Scientist: The site has a tryptophan in a loop, with acidic residues nearby. What protein is this, and what are we putting against it?

Colleague: A putative venom gland protein from Megacormus gertschi, possibly just one domain, paired with a nanobody. The structures and binding outcomes here all come from computation, and none has been measured.

Scientist: Here is the target: MKVFLTAALIAFVCATTQAFTDKETHEMFCSIPDPLAARWIDCIIKDAPESISKITGIIFECVDKYWEVTGPGDSILGVICYPEIVEDPNVKDCVEEKGKDLPHPSTEELQSMEEKIGPCFASAK

And the starting nanobody, our first template: QVQLVESGGGSVQAGGSLRLSCAASGTTISTYIMGWFRQAPGKEREGVAALRAIDGITYYADSVKGRFTVSLDNAKNTVYLQMNSLKPEDTALYYCAADNLRYISKDVNKPLEYWGQGTQVTVSA

Structure prediction before any mutation:
């Protein structure tokens, strides 16, 4: 079922989309070399508020269970950009089960993540 | 049309070594998942090793960890399987496989898109 995985993805994308469209956001991460995108995402999610870090932690745990990934950023890159990850029933079921009671990030928490996009890209280069 | 040609199979005594080669044509394997599979008579095909060419991440079946090493030569568009400390239970027809995916599945039996013809490895007691 795409609804929960889409909701978790939307929560991450909302942290990133205030300045960009949904299409632009996907192109930002999916059109650059994967190691750079993974480092960029790792920087963005580092020291995230608990509401966000629970989401990213569940994604990493569920993807890493079934797929070889190098870390949390790589796993999130897989969910954003790669159908073999986001459409895997095992990953979807894992995220849905573990994410039943995910906290909703506040507007302030989402804005704090968005503010990291630019500096983290510079750092990930 | 991707074509894969294995070579390097043969007969060896237990404890010996062999190096298999998989020459690819029709594409540059630098962006592919490359895998080695094997099938013993009367058994299902199983995954042995895999390599994500773009960043070098590798995966090995538990039965071969520490004994087998997968590697890539981009200049020759060729993938290798170095097999050390061979055992009679390693006797099988070995296949090279490739897929244009970004992630290696931890399901050792997950098939890839393109396959070679296989090369026989026989390990005597």

Colleague: Numbering runs sequentially along each chain, with no antibody scheme. That tryptophan is the target's Trp67. The nanobody meets the site mostly through CDR3, with some help from CDR2.

Scientist: Take K106I. In CDR3, Lys106 forms a salt bridge with target Asp64, hydrogen-bonds to the backbones of Asp64 and Tyr66, and rests against Tyr66, Trp67 and Glu68. Would the mutated complex be more or less stable?

Colleague: Far less stable, by prediction, with no reliable placement for the nanobody. Isoleucine is short, branched and uncharged, so losing the charge pairing with Asp64 is a plausible cause.

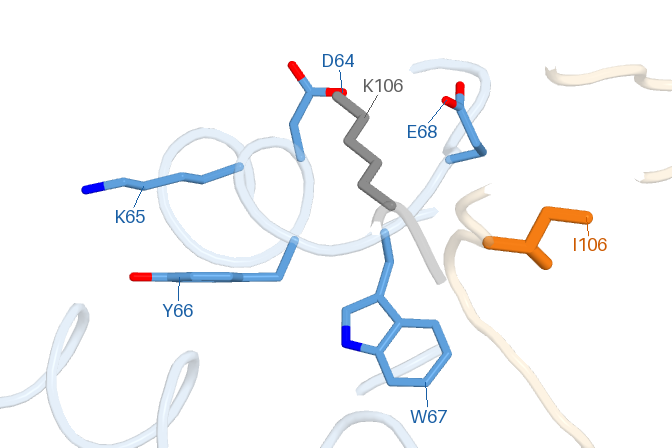
K106I overlaid on the template's pose near target Asp64, Tyr66 and Trp67, with the old side chain gray, the new one orange and target residues blue. The close-ups each come from a single predicted structure, whose polar contacts are dashed; the text goes by what most predictions agree on, which may be fewer bonds.

Scientist: Arg102, also in CDR3, pairs with target Asp34, lies against Tyr82 and makes a backbone hydrogen bond with Glu84. Where does R102V land relative to the template?

Colleague: Far below it in predicted binding, and the docking becomes uncertain. Valine has neither arginine's reach nor its charge, which probably leaves Asp34 without a partner.

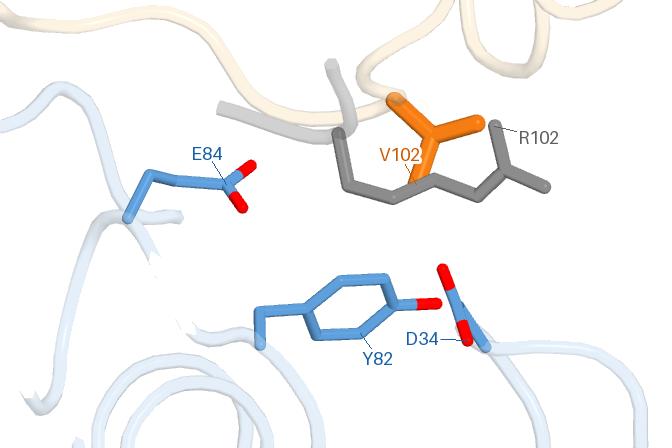
R102V overlaid on the template's pose beside target Asp34, Tyr82 and Glu84.

Scientist: Consider R52F/I57L/Y103E. In CDR2, Arg52 pairs with target Asp74, and Ile57 grazes Thr70. CDR3's Tyr103 nestles among Trp67, Val69, Gly78, Tyr82, Glu84 and Ile85, hydrogen-bonding to Asp74 and the Gly78 backbone. Does recognition improve?

Colleague: No, predicted recognition worsens sharply, leaving no trustworthy pose. Glutamate would bring negative charge into a partly hydrophobic patch flanked by acids, though the other mutations could share the blame.

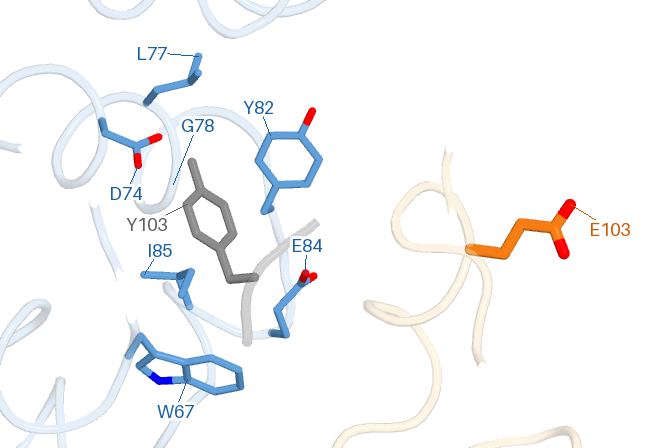
Y103E overlaid on the template's pose among target Trp67, Asp74, Tyr82 and Glu84.

Scientist: CDR3's Leu101 leans on target Glu84. Is binding gained or reduced with L101P?

Colleague: Neither; it's predicted to be essentially unchanged. Pro101 makes no lasting contact, and Arg102 loses its backbone bond with Glu84. Meanwhile the nanobody's Arg52 and Tyr59 gain polar contacts with target Glu68, and its Lys110 pairs with Glu84. Those may compensate, or Leu101 may contribute little. We keep the template.

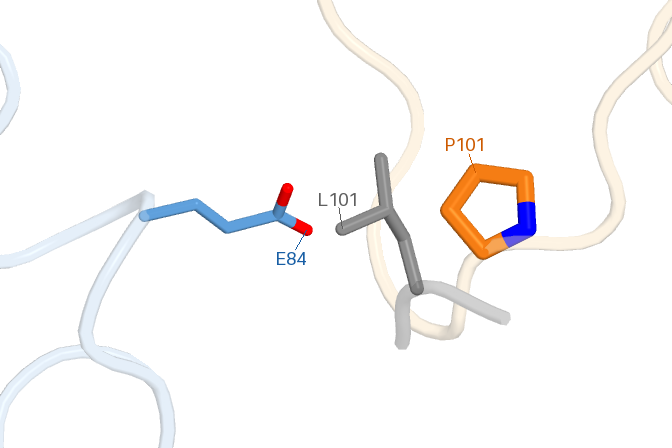
L101P beside target Glu84.

Scientist: K106N puts an amide in place of the lysine paired with target Asp64. Does that strengthen binding?

Colleague: No, modelled binding gets weaker. Asn106 hydrogen-bonds to the target backbone at Asp64, Lys65, Tyr66 and Glu68, and still touches Tyr66 and Trp67. But the salt bridge is gone, suggesting that neutral hydrogen bonds cannot fully replace the charge.

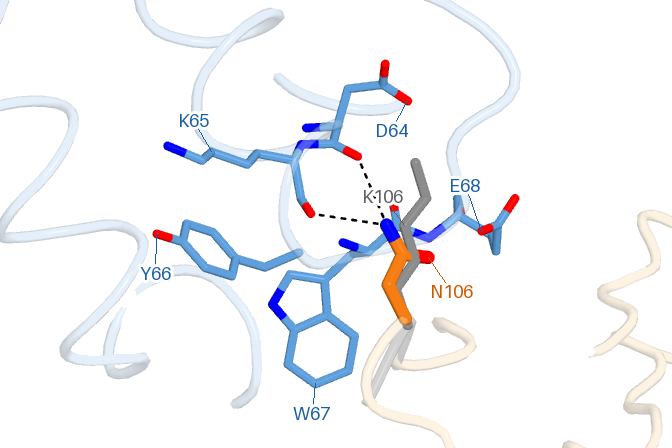
K106N with target residues Asp64 through Glu68.

Scientist: In L101V/Y103R/S105K, Leu101 is the one touching target Glu84, Tyr103 sits between Trp67 and Tyr82, and CDR3's Ser105 rests on Trp67. Should we expect improvement?

Colleague: No, expect a steep decline, with no dependable binding geometry. Extra positive charge sounds suited to an acidic site, but arginine may be a poor substitute for a ring among hydrophobic neighbors. These mutations can't be judged separately.

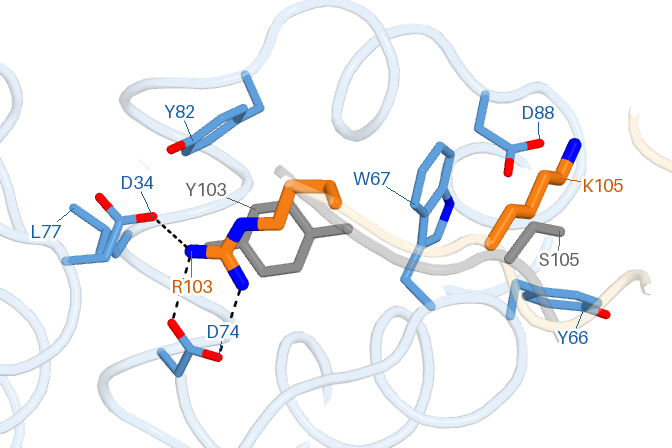
Y103R and S105K with target Trp67, Asp74, Tyr82 and Asp88.

Scientist: R52L/L101V/S105T changes the nanobody residues touching target Asp74, Glu84 and Trp67, respectively. More stable or less?

Colleague: The complex is predicted to be much less stable, and its arrangement is uncertain. Leucine cannot keep the Asp74 salt bridge, and branched side chains at 101 and 105 might crowd the loop. Which matters most is unresolved.

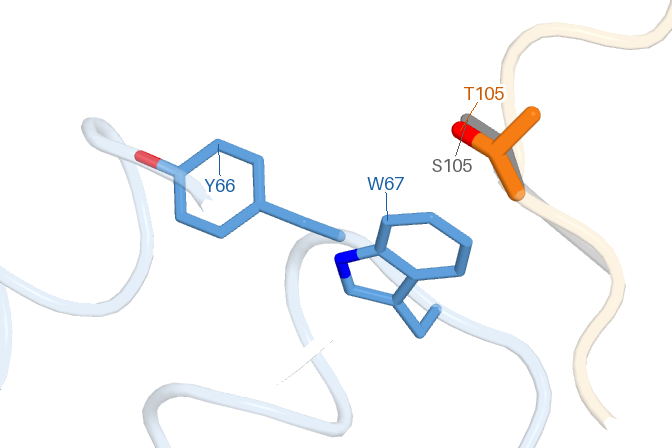
S105T beside target Tyr66 and Trp67.

Scientist: L101I/Y103M/S105F puts hydrophobic replacements at the Glu84 contact, in the tyrosine's patch and where serine meets target Trp67. Where does it land?

Colleague: Far below the template in the predictions, without a convincing pose. Methionine lacks a broad, flat face, and phenylalanine may be too large for serine's place. Either could contribute, as could the isoleucine.

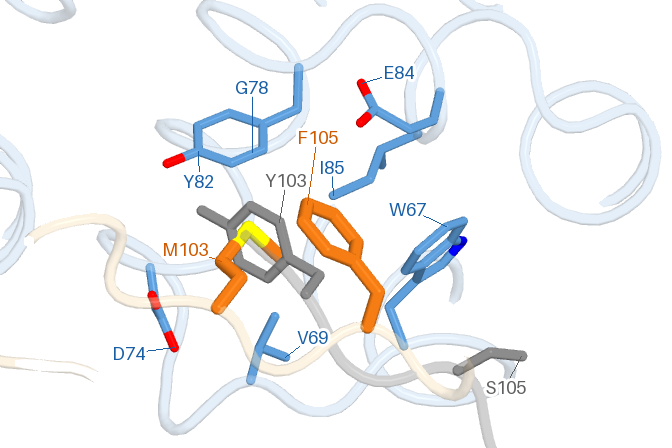
Y103M and S105F among target Trp67, Val69, Tyr82 and Ile85.

Scientist: What about T58A/Y103W/E113K? CDR2's Thr58 and CDR3's Glu113 have no persistent target contacts, while Tyr103 has its packing and its hydrogen bonds to target Asp74 and Gly78. Is recognition improved?

Colleague: Yes, predicted recognition improves, and this candidate becomes the template. Trp103 loses those hydrogen bonds but keeps the same packing partners and adds Asp74. Nanobody Tyr59 trades packing on target Glu68 for a hydrogen bond, Lys110 pairs with target Asp88, and Leu101 and Arg102 loosen from Glu84.

The larger ring may cover the patch better. Ala58 and Lys113 make no lasting contact, but E113K could still help by making the nanobody more positive near an acidic surface. No single mutation can take the credit.

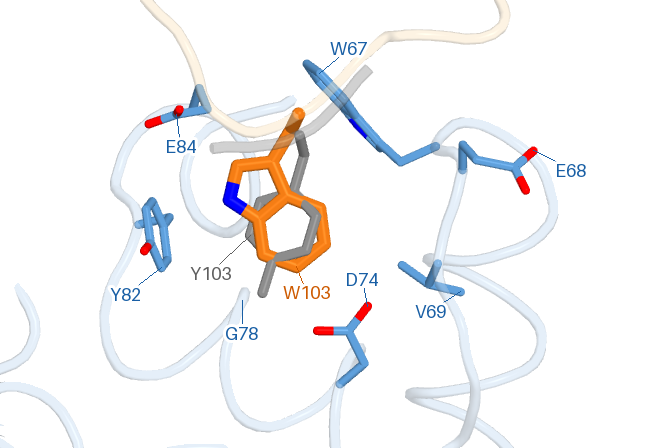
Y103W among target Trp67, Val69, Asp74, Gly78 and Tyr82.

Scientist: Nanobody Arg102 now pairs with both target Asp34 and Asp74, Trp103 covers the patch, and Ser105 still touches Trp67. Is binding gained or reduced with R102N/W103L/S105P?

Colleague: Greatly reduced, in the prediction, and no clear pose emerges. This removes a charge, shrinks a packing surface and constrains the backbone all at once, so several explanations fit.

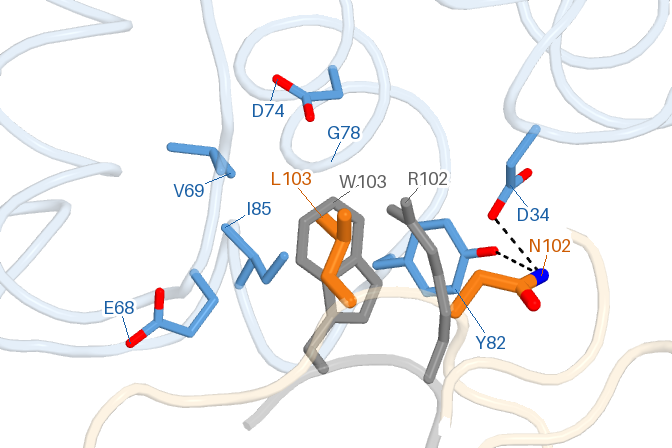
R102N and W103L near target Asp34, Asp74, Tyr82 and Ile85.

Scientist: CDR3's Lys110 has that salt bridge with target Asp88. Does K110Y strengthen binding?

Colleague: No, computed binding stays about the same. Tyr110 settles against target Trp67 instead, and Ser105 gains a hydrogen bond to the target's Tyr66 backbone. The exchange may be even, or the salt bridge may be worth little. The template keeps lysine.

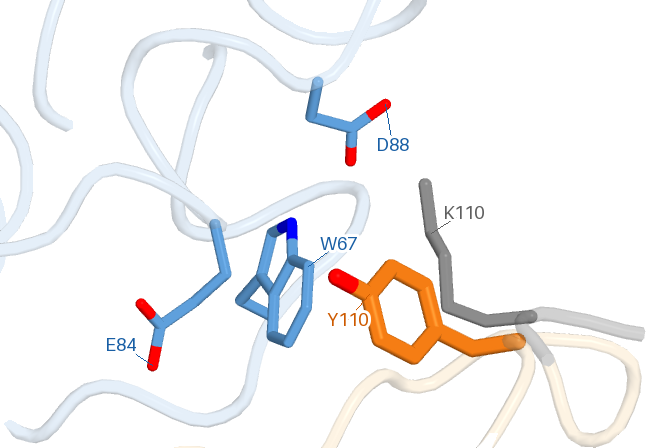
K110Y with target Trp67, Glu84 and Asp88.

Scientist: Ile104, in CDR3, lies against target Glu68, and their backbones share a hydrogen bond. Should we expect improvement from I104L?

Colleague: Yes, improvement is expected, and I104L joins the template. Leu104 keeps both interactions, while Lys110 loses its Asp88 salt bridge, so the contacts don't explain the gain. Moving the branch away from the backbone might let the loop sit more comfortably.

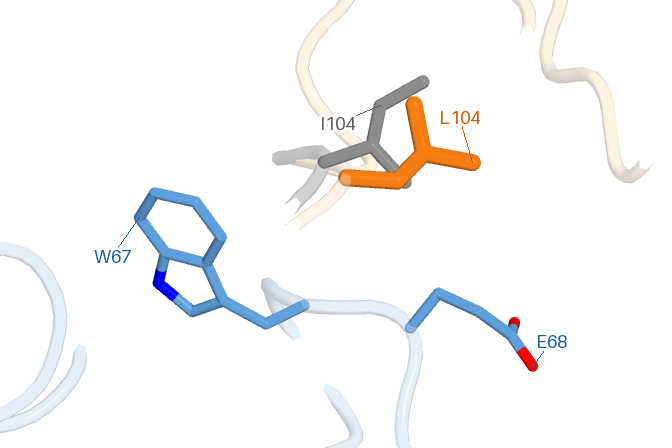
I104L beside target Trp67 and Glu68.

Scientist: Lys106 still pairs with target Asp64 and lies along Tyr66 and Trp67. With K106Y offering those aromatics a ring, would the complex be more or less stable?

Colleague: Much less stable, as modelled. Tyr106 keeps the backbone bonds, packs along Lys65 through Glu68 and hydrogen-bonds to Glu68. Yet the salt bridge disappears, and Leu104 stops packing against Glu68. Broader contact apparently doesn't make up for the missing charge.

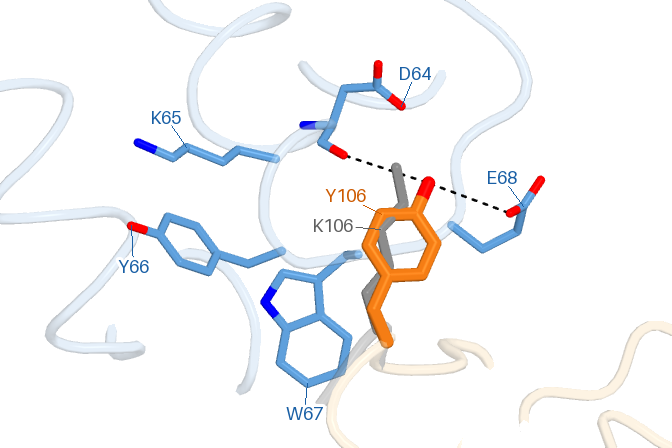
K106Y with target residues Asp64 through Glu68.

Scientist: And K106R, replacing that same partner of target Asp64 with another base? Where does it land?

Colleague: On par with the template in predicted binding, so lysine stays. Arg106 preserves the contacts and adds a salt bridge with target Glu68, against which nanobody Tyr59 now packs too. Isoleucine, asparagine and tyrosine all fall short, so positive charge looks like the requirement, though the added bridge brings no evident benefit.

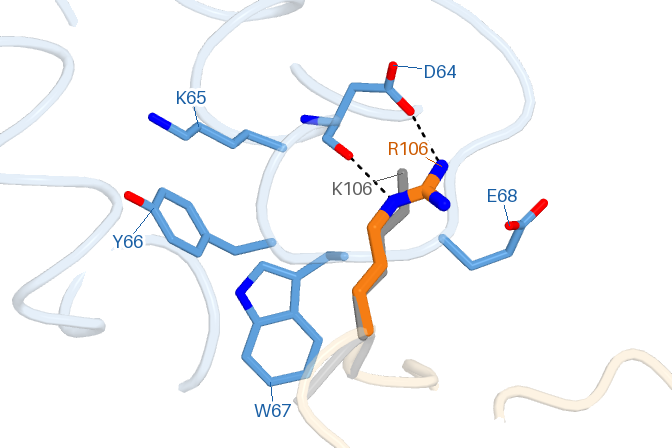
K106R with target Asp64, Tyr66, Trp67 and Glu68.

Scientist: Take I57H/R102M/K106W. In this template Ile57 touches target Glu68, Arg102 pairs with Asp34 and Asp74, and Lys106 with Asp64. Does recognition improve?

Colleague: No, it is predicted to worsen greatly, and the nanobody can't be placed reliably. Both basic residues become neutral, which fits the single mutations at those positions. His57's part is unknown.

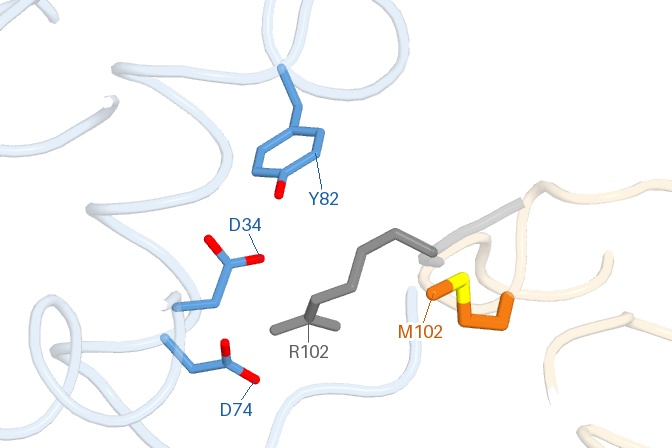
R102M overlaid on the template's pose near target Asp34, Asp74 and Tyr82.

Scientist: Leu101 now only brushes target Glu84. Is binding gained or reduced with L101Y?

Colleague: Neither, according to the prediction, so leucine stays. Tyr101 reaches target Trp67 and Glu84, hydrogen-bonding to the latter. Arg102 gains packing against Asp34, while Trp103 loses touch with Glu84. Since proline also makes little difference, position 101 seems peripheral.

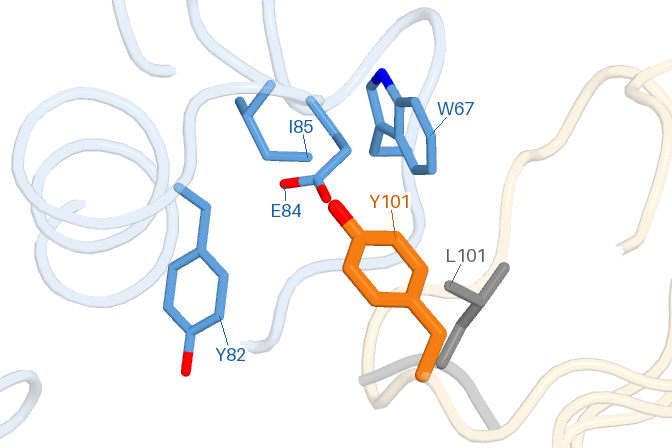
L101Y near target Trp67, Tyr82, Glu84 and Ile85.

Scientist: In Y59R/R102Y/L104V, CDR2's Tyr59 hydrogen-bonds to target Glu68, Arg102 holds Asp34 and Asp74 beside Tyr82, and Leu104 lies against Glu68. Does this strengthen binding?

Colleague: No, predicted binding gets far weaker, with no credible pose. Losing Arg102's charge is a likely contributor, although the other two mutations aren't tested alone.

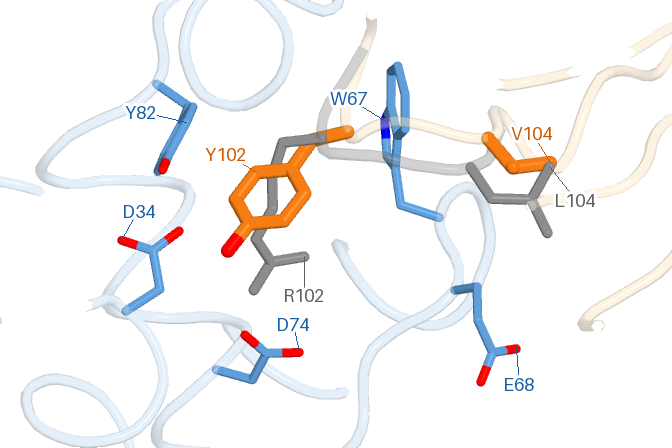
R102Y and L104V overlaid on the template's pose near target Asp34, Glu68, Asp74 and Tyr82.

Scientist: Which design comes out best overall?

Colleague: The one carrying T58A/Y103W/I104L/E113K. Its predicted binding is far better than the starting nanobody's, and its interface is modelled with confidence.

Its sequence is: QVQLVESGGGSVQAGGSLRLSCAASGTTISTYIMGWFRQAPGKEREGVAALRAIDGIAYYADSVKGRFTVSLDNAKNTVYLQMNSLKPEDTALYYCAADNLRWLSKDVNKPLKYWGQGTQVTVSA

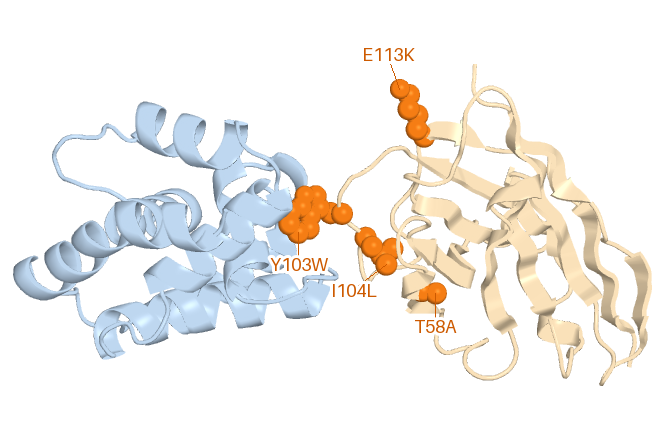
The whole final complex, with the target pale blue, the nanobody pale orange and side chains that differ from the start as orange spheres.

Scientist: So what does this target want from a binder?

Colleague: The predictions favor a CDR3 with a large aromatic between positive charges. That means arginine at 102 for target Asp34 and Asp74, and lysine or arginine at 106 for Asp64. Between them, tryptophan at 103 covers the patch around Trp67, Val69, Gly78, Tyr82 and Ile85, though its advantage over tyrosine is never isolated.

Leucine is preferred to isoleucine at 104, and the backbone at 104 and 106 hydrogen-bonds to target Glu68 and Tyr66. The nanobody's Ile57 and Tyr59 add contacts with Glu68, and its Ser105 and Lys110 with Trp67. Positions 101 and 110 tolerate the single mutations tried, without gaining from them.

Above all, the predictions argue against neutral side chains at 102 or 106, even ones offering more contact. They also discourage losing the ring at 103 or replacing Arg52 or Ser105, but those warnings rest only on combined mutations.